# Fitting a nanobody to the helices of Csm2

How do you grip a protein surface that is greasy in one place and charged in the next? Our target, the bacterial CRISPR protein Csm2, offers a mostly helical site where aromatic rings and prolines share the surface with arginines and acidic side chains. A binder has to cover the nonpolar parts without stranding a charge away from both water and a partner.

Here is the target: MSEKITSIQFWADREKRIPDPTIFWTKAEKLSEILASQGKANQRTQIRKFYDEVLRLDQDAKRLPDNQWPHILARLNLLIPKAVYAQGRDNLVSPDFVDFIKASVNQVQTKEDLAVFATLFEAFMGFYRRDKK

And here is the starting nanobody: EVQLVESGGGLVQAGESLRLSCAASGSISSFRSPGWYRQPPGKQREGVAAIVLGDVPVYAESVKGRFAISKANAKNTVYLQMNSLRPEDTAVYYCKVYYRSGMYWGQGTQVTVSS

Computed backbone of the complex, before any changes:
Amino acid sequence: MSEKITSIQFWADREKRIPDPTIFWTKAEKLSEILASQGKANQRTQIRKFYDEVLRLDQDAKRLPDNQWPHILARLNLLIPKAVYAQGRDNLVSPDFVDFIKASVNQVQTKEDLAVFATLFEAFMGFYRRDKK
Amino acid sequence: EVQLVESGGGLVQAGESLRLSCAASGSISSFRSPGWYRQPPGKQREGVAAIVLGDVPVYAESVKGRFAISKANAKNTVYLQMNSLRPEDTAVYYCKVYYRSGMYWGQGTQVTVSS
């Protein structure tokens, strides 16, 4: 397995605010292919719940005063146990999805990191097959 | 509600330039990650350029240095300036935006680059 594509890095150059552009096309598409191939796990409706929350948190980070950031970050970190719970309950999401959530959430320290994560997730959802089983 | 209309496609010779426009209509108040994709003949649709994080342009490696994406928020319009065109740039070009958790595509505009 030459591609450990769950190891997605947000920034090509963080200090210059240059995201890795491949995460929005090549890596998002590959992630979509992997997750869609994993049997009945990762139904679009299950994945959508996580995407909608990430989008909401990104919108809140842009609208709310800076002193709300720790609350937004806390809500984002709760996605990790939510993904683990969904995996443990009838395998609603796969271990690779849980790894994607963990790796992504662990890269978020600032509002700019969250914006990249939301954009990556949008790109992934754009490639993701619906009506799978 | 989001409607996207691409324009500016056509037939050009290699080395020439084109400028594509994508006008949004309806009640859109802001684009999220507006961008351009293309589908070459017989191939899958591929990303070309996008504006992410509100103001950061990103490009596919195959077009970096030749294409420039920009937007005019007051006009709800996204542009793609395509310079030094090559036959391999021949494709239907699509505009895409995200709005309120939805993804919206235009109908596409044909760009044909002859050698």
């Amino acid at each position: 397995m030459s591609e450990k594509i769950t190891s997605i890095q947000f920034w090509a150059d963080r200090e210059k605010r240059i995201p890795d552009p491949t995460i929005f096309w090549t890596k998002a598409e590959k992630l979509s292919e992997i997750l869609a191939s994993q049997g009945k796990a990762n139904q679009r409706t299950q994945i959508r719940k996580f995407y909608d929350e990430v989008l909401r948190l990104d919108q809140d980070a842009k609208r709310l005063p800076d002193n709300q950031w720790p609350h937004i970050l806390a809500r984002l970190n709760l996605l990790i146990p939510k993904a683990v719970y969904a995996q443990g309950r009838d395998n609603l999401v796969s271990p690779d999805f849980v790894d994607f959530i963990k790796a992504s959430v662990n890269q978020v320290q600032t509002k700019e990191d969250l914006a990249v994560f939301a954009t990556l997730f949008e790109a992934f959802m754009g490639f993701y097959r619906r009506d799978k089983k | 509600e989001v409607q996207l209309v691409e324009s500016g496609g056509g037939l050009v010779q290699a080395g020439e330039s084109l400028r594509l426009s994508c006008a949004a209509s309806g009640s859109i108040s802001s684009f999220r990650s507006p961008g351009w994709y293309r589908q070459p003949p017989g191939k899958q649709r591929e990303g070309v350029a996008a504006i992410v994080l509100g103001d950061v342009p990103v490009y596919a490696e195959s077009v970096k240095g030749r294409f420039a994406i920009s937007k005019a928020n007051a006009k709800n319009t996204v542009y793609l300036q395509m310079n030094s065109l090559r036959p391999e740039d021949t494709a239907v070009y699509y505009c895409k935006v995200y709005y309120r958790s939805g993804m919206y595509w235009g109908q596409g505009t044909q760009v044909t680059v002859s050698s």

Numbering runs sequentially along each chain, without an antibody numbering scheme. Every structure and outcome here comes from computer prediction, with nothing measured at the bench.

At the outset, the binder's CDR2 and framework Y37 cover a nonpolar patch that includes target P19, P21, F24 and W25. CDR1 and CDR3 meet at target E122, and CDR3 also reaches target R48. Each step makes substitutions in the running best, initially this starting design.

## Step 1: L53V and S101I

We begin with L53V in CDR2 and S101I in CDR3, and the predicted effect is negative. Binder L53 packs against target A115 and V116, while the S101 backbone hydrogen-bonds to target R48. The variant cannot be placed reliably. Valine may fall short, or isoleucine may crowd the loop.

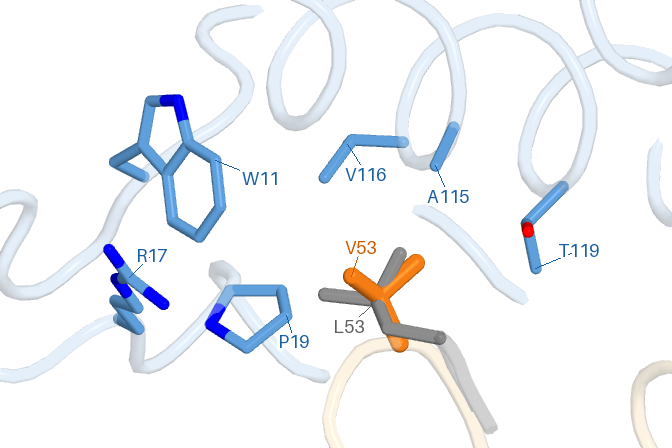
L53V near target A115 and V116, with the old side chain gray, the new one orange and target residues blue. Each close-up shows one of several predicted models, with close polar atoms joined by dashes; the text counts only contacts that most of the models share.

## Step 2: D55T and Y59Q

Next come D55T and Y59Q, both in CDR2, with a negative predicted effect. Neither aspartate nor threonine at 55 holds a lasting contact, and both residues at 59 only graze target P21 and W25. The contacts leave this loss unexplained.

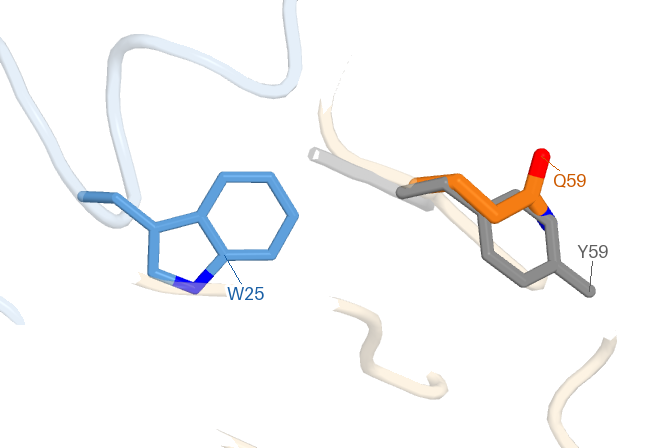
Y59Q beside target W25.

## Step 3: Y98R and M103S

For Y98R and M103S in CDR3, the predicted effect is negative. Binder Y98 lies against target E122 and hydrogen-bonds to its backbone, and M103 rests on target G126. No dependable pose emerges for the variant. Both substitutions give up nonpolar surface, which may matter more than offering glutamate an arginine.

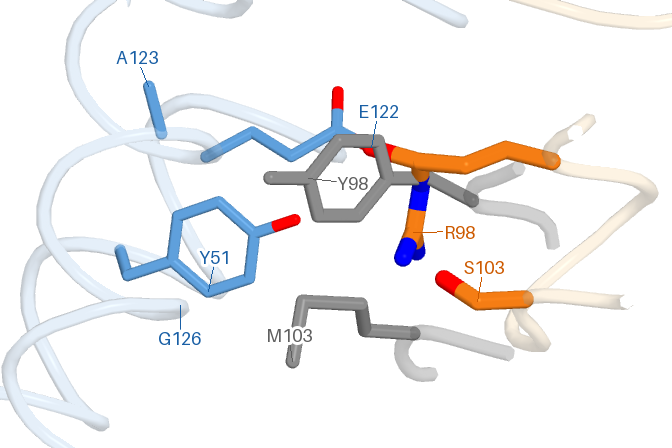
Y98R and M103S with target E122, A123 and G126.

## Step 4: R32Y and L53Y

Two tyrosines, R32Y in CDR1 and L53Y in CDR2, have a strongly negative predicted effect. Binder R32 forms a salt bridge with target E122, which tyrosine cannot reproduce, and a ring may fit poorly where L53 meets target A115 and V116. With the variant's pose uncertain, both remain inferences.

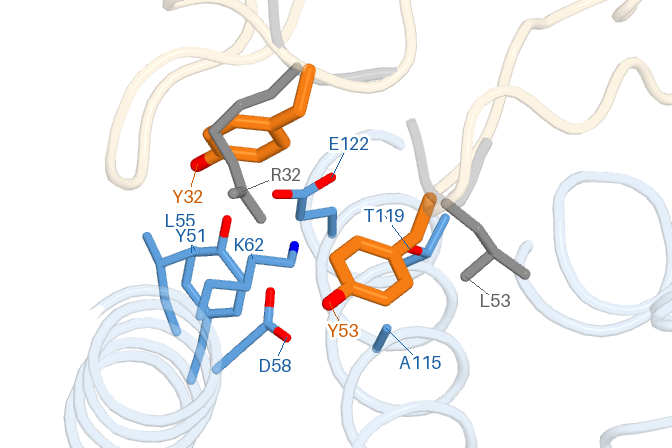
R32Y and L53Y laid onto the earlier pose, with target D58, A115 and E122.

## Step 5: V56Y and Y59M

With V56Y and Y59M in CDR2, the predicted effect is neutral. Tyrosine packs on target P19 as valine does, and methionine only brushes target W25. Binder S101 picks up a hydrogen bond to target R48, to no clear benefit. We keep the starting design.

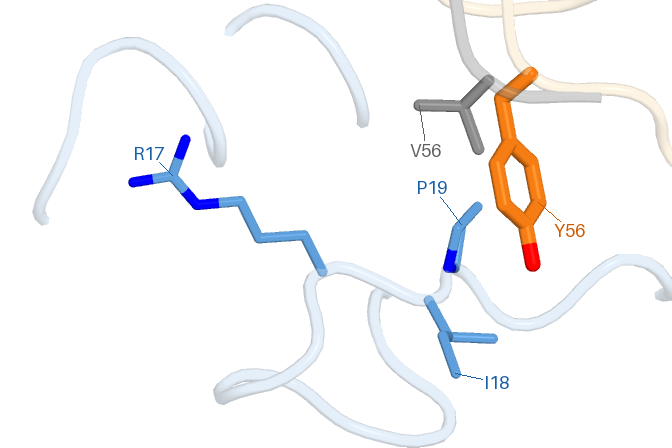
V56Y next to target R17, I18 and P19.

## Step 6: V56D and Y98H

Pair V56D in CDR2 with Y98H in CDR3, and the predicted effect is strongly negative. The old residues pack on target P19 and E122, respectively; the new ones have no trustworthy placement. Charge is probably unwelcome against proline, though the smaller, more polar histidine could share the blame.

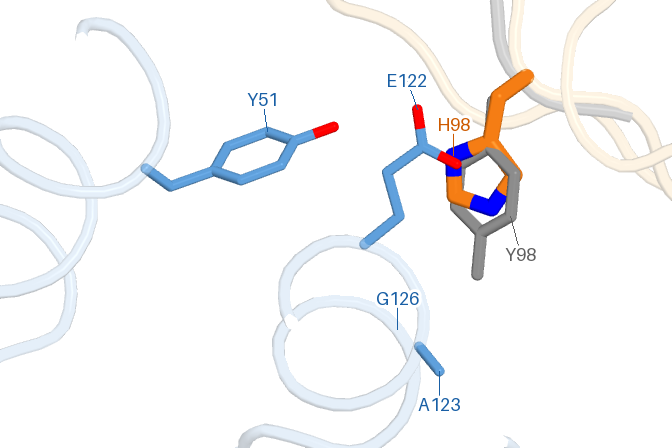
Y98H laid onto the earlier pose, near target Y51, E122 and A123.

## Step 7: D55E and S101M

D55E in CDR2 and S101M in CDR3 give a negative predicted effect. Binder D55 has no stable partner to lose, whereas S101 sits against target R48. The complex again becomes uncertain. As in step 1, a larger residue at 101 is a suspect, but it never changes alone.

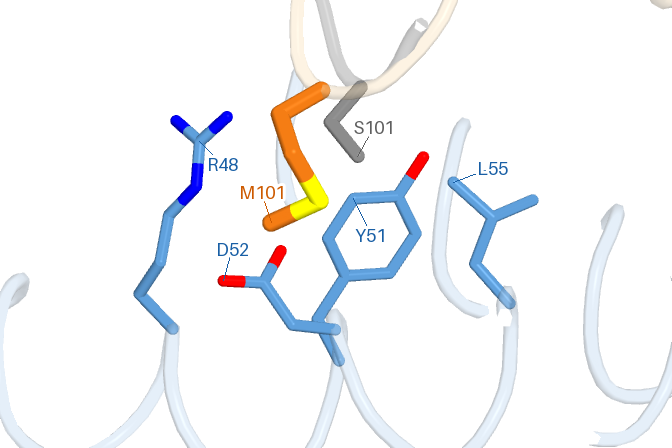
S101M laid onto the earlier pose, among target R48, Y51, D52 and L55.

## Step 8: V58I

Now a single substitution in CDR2, V58I, and its predicted effect is positive. Valine packs on target P19, P21, F24 and W25. Isoleucine keeps the proline at 21 and both aromatics, while binder S101 gains a hydrogen bond to target R48. The extra carbon plausibly fills this nonpolar patch more snugly. This becomes the running best.

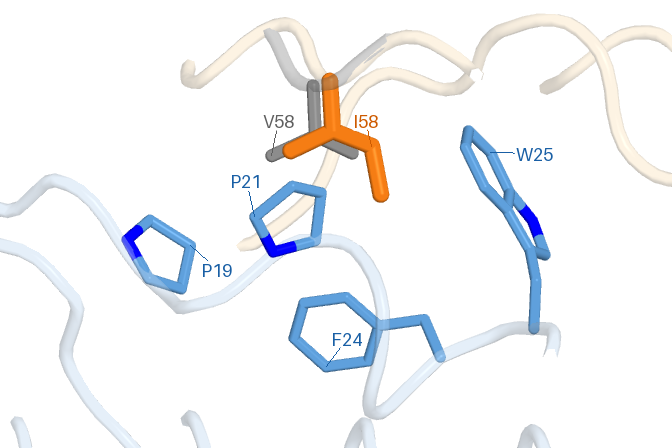
V58I against target P19, P21, F24 and W25.

## Step 9: R100G

Removing a CDR3 side chain with R100G has a neutral predicted effect. The arginine only skims target Y51 and L55, and glycine still skims L55. Elsewhere, binder S101 gains a backbone bond to target R48, while R32 loses both a salt bridge to target D58 and its proximity to the like-charged K62. The side chain at 100 seems dispensable, but we do not carry the change forward.

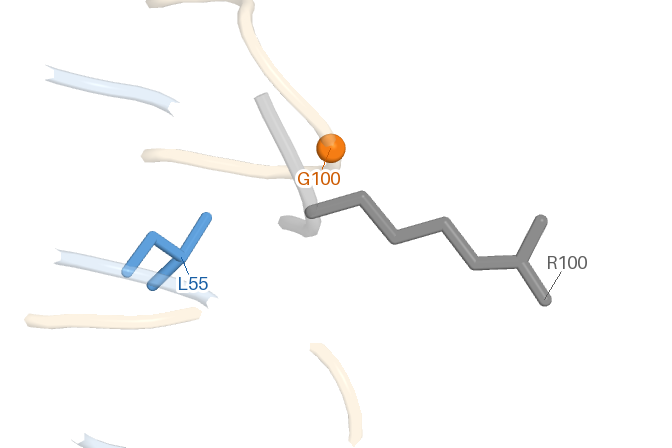
R100G beside target L55.

## Step 10: Y98L and S101A

The predicted effect of Y98L with S101A, both in CDR3, is positive. Leucine extends the packing at 98 from target E122 to A123. Serine's hydrogen bond to target R48 gives way to backbone bonds from A101 to target R44 and E122, plus packing on target Y51 and M125.

Nearby, the binder's R100 backbone engages target E122 and M103 reaches target F127, although S33 lets go of E122 and R32 of target L55. Smaller side chains appear to let the loop settle closer. We carry both forward, unable to divide the credit.

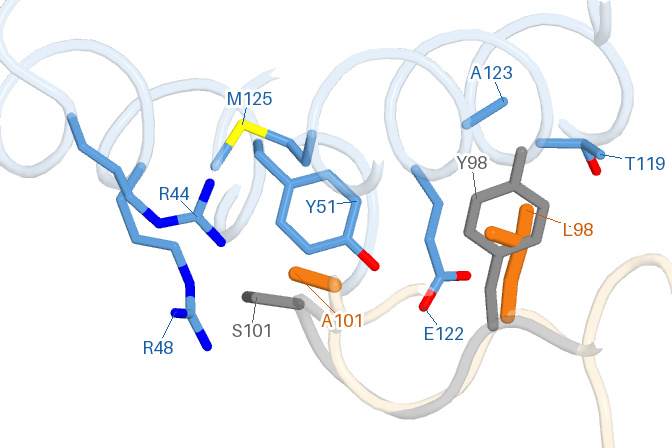
Y98L and S101A with target R44, Y51, E122, A123 and M125, the old binder laid onto the new pose.

## Step 11: R32Q and R100P

R32Q in CDR1 with R100P in CDR3 has a strongly negative predicted effect. By now binder R32 bridges target D58 and E122 and hydrogen-bonds to T119; glutamine scarcely reaches E122. Proline, which has no backbone NH, loses the bond from position 100 to E122. The pose shifts, and binder A101 releases target Y51 and E122. Either substitution could undermine this network.

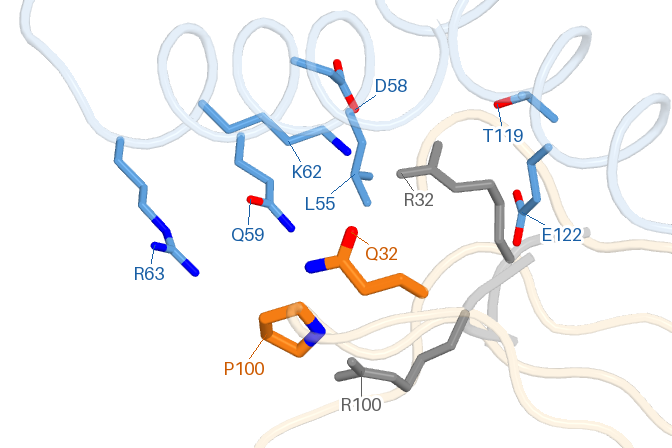
R32Q and R100P with target D58, K62, T119 and E122.

## Step 12: R32K and R100Y

At the same positions, R32K and R100Y produce a negative predicted effect. Tyrosine preserves the backbone bond to target E122. Lysine keeps the E122 salt bridge but loses target D58 and T119, while staying near the positive K62. That suggests charge alone is insufficient: arginine's broad guanidinium can serve several partners at once.

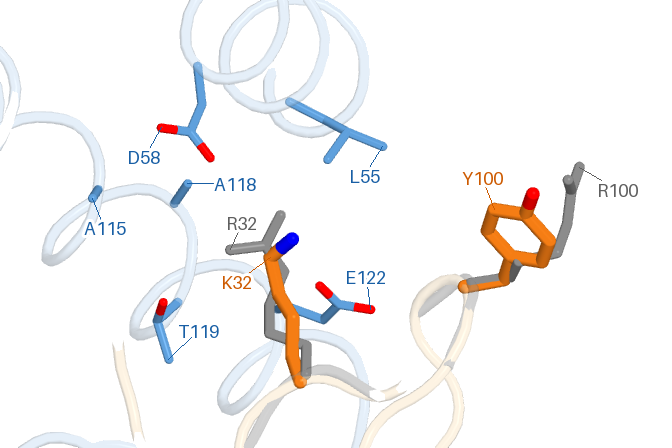
R32K and R100Y near target D58, T119 and E122.

## Step 13: L98Y and A101D

Take L98Y and A101D in CDR3: the predicted effect is strongly negative. Tyrosine retains leucine's contacts and adds target G126. Aspartate forms salt bridges with target R44 and R48, which sounds attractive. But alanine's packing on target Y51 and M125 disappears, as do the backbone bonds from 100 and 101 to target E122. The new ion pairs apparently cannot pay for that lost fit.

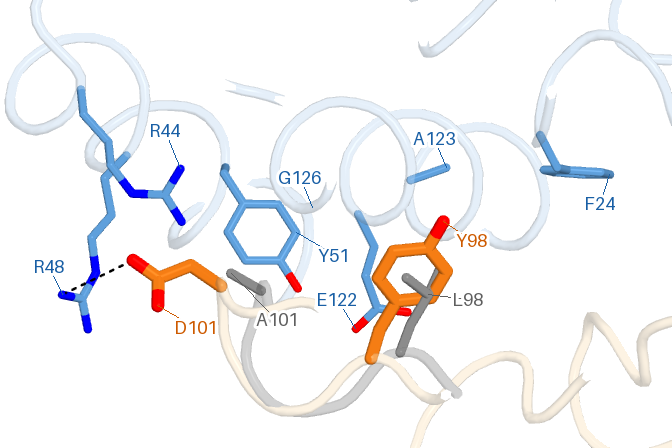
L98Y and A101D with target R44, R48, E122 and G126.

## Step 14: L53N and I58T

In CDR2, L53N and I58T have a strongly negative predicted effect. Leucine covers target W11, A115 and V116; asparagine keeps only A115. Threonine touches target P19 and P21 but gives up isoleucine's F24 and W25. Binder V52 gains target P19, yet these polar replacements seem to leave too much hydrophobic surface uncovered.

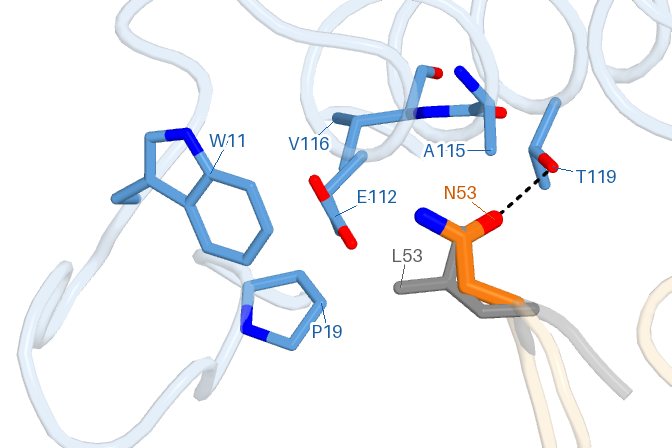
L53N near target W11, A115 and V116.

## Step 15: L98R and A101Y

For L98R with A101Y in CDR3, the predicted effect is strongly negative. Arginine hydrogen-bonds to target Y51 and packs on E122, but loses A123 and makes no salt bridge. Tyrosine lies against target R48, Y51 and D52, trading alanine's backbone bonds to R44 and E122 for one to R48. Binder R100 also releases E122. The added bulk probably lifts the loop from its seat.

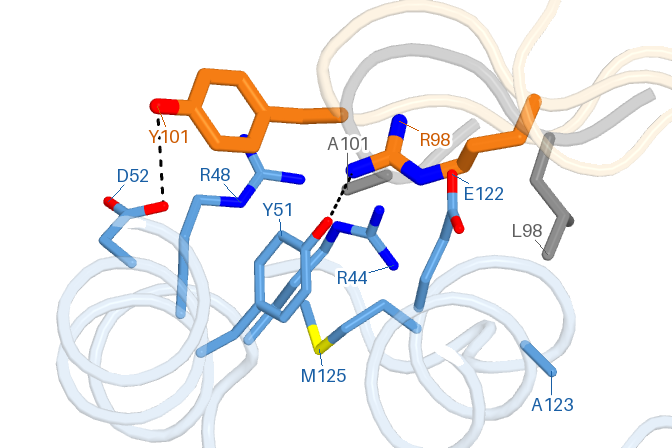
L98R and A101Y among target R44, R48, Y51, D52 and E122.

## Step 16: Y59V and A101N

Combining Y59V in CDR2 with A101N in CDR3 gives a strongly negative predicted effect. Valine, like tyrosine, just brushes target P21 and W25. Asparagine loses alanine's backbone bonds and packing, and hardly touches even target R48. The contacts point to 101, where even a modest side chain may be too much.

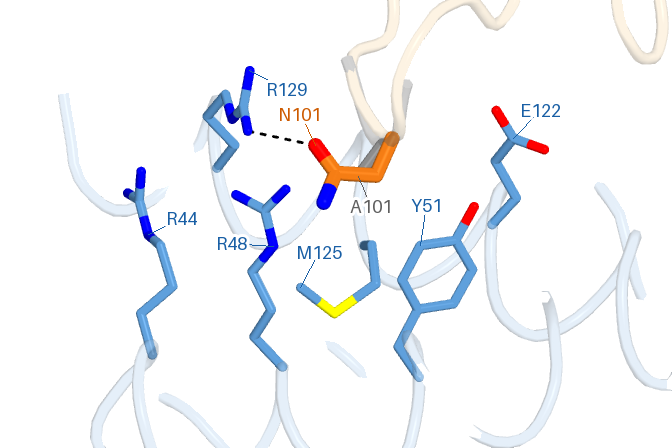
A101N with target R44, R48, Y51, E122 and M125.

## Step 17: A101G and G102E

With A101G and G102E in CDR3, the predicted effect is positive. Glycine surrenders the packing on target Y51 and M125 but keeps the backbone bonds to R44 and E122. Position 102, previously just grazing target G126 and R129, now forms a salt bridge with R44, and the binder's R100 backbone gains target R48. Unlike the design in step 13, this one adds an acid with the backbone network intact, which may explain the gain. Both substitutions are kept.

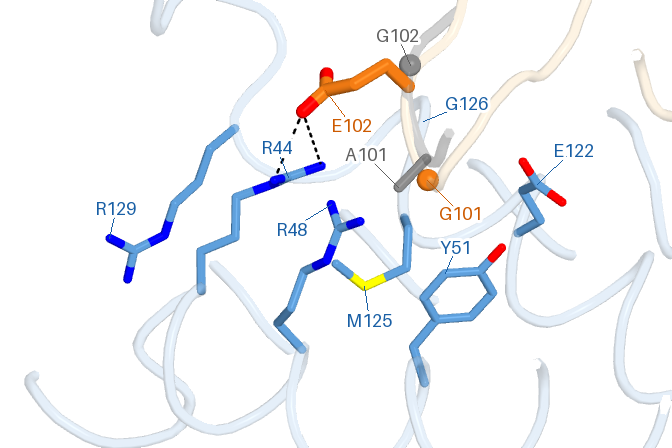
A101G and G102E with target R44, R48, E122 and R129.

## What this target wants

The overall best comes from step 17 and carries V58I, Y98L, S101G and G102E. Its modelled interface is confident, and the predicted effect relative to the start is strongly positive.

Here is its sequence: EVQLVESGGGLVQAGESLRLSCAASGSISSFRSPGWYRQPPGKQREGVAAIVLGDVPIYAESVKGRFAISKANAKNTVYLQMNSLRPEDTAVYYCKVLYRGEMYWGQGTQVTVSS

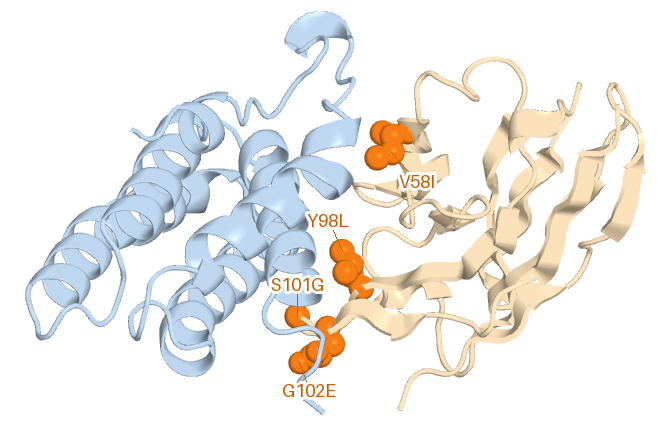
The final complex, with the target pale blue, the binder pale orange and side chains that differ from the start as orange spheres.

The predictions favor hydrophobic cover for the target's nonpolar patch: binder I58 on P19, P21, F24 and W25, and L53 on W11, A115 and V116, supported by Y37, V52 and V56. Of the gains, only V58I is isolated from other substitutions. At binder position 32, they favor arginine, linking target D58, T119 and E122.

In CDR3, they favor a backbone that lies close, with binder residues 99 to 101 bonding to target E122 and, between them, R44 and R48. That goes with glycine or alanine at 101, leucine at 98, methionine at 103 over target G126 and F127, and glutamate at 102 facing R44.

The predictions argue against polar residues on the nonpolar patch, replacing R32, proline at 100, and anything bulky or charged at 101. A new salt bridge here appears worthwhile only when the backbone keeps its hold.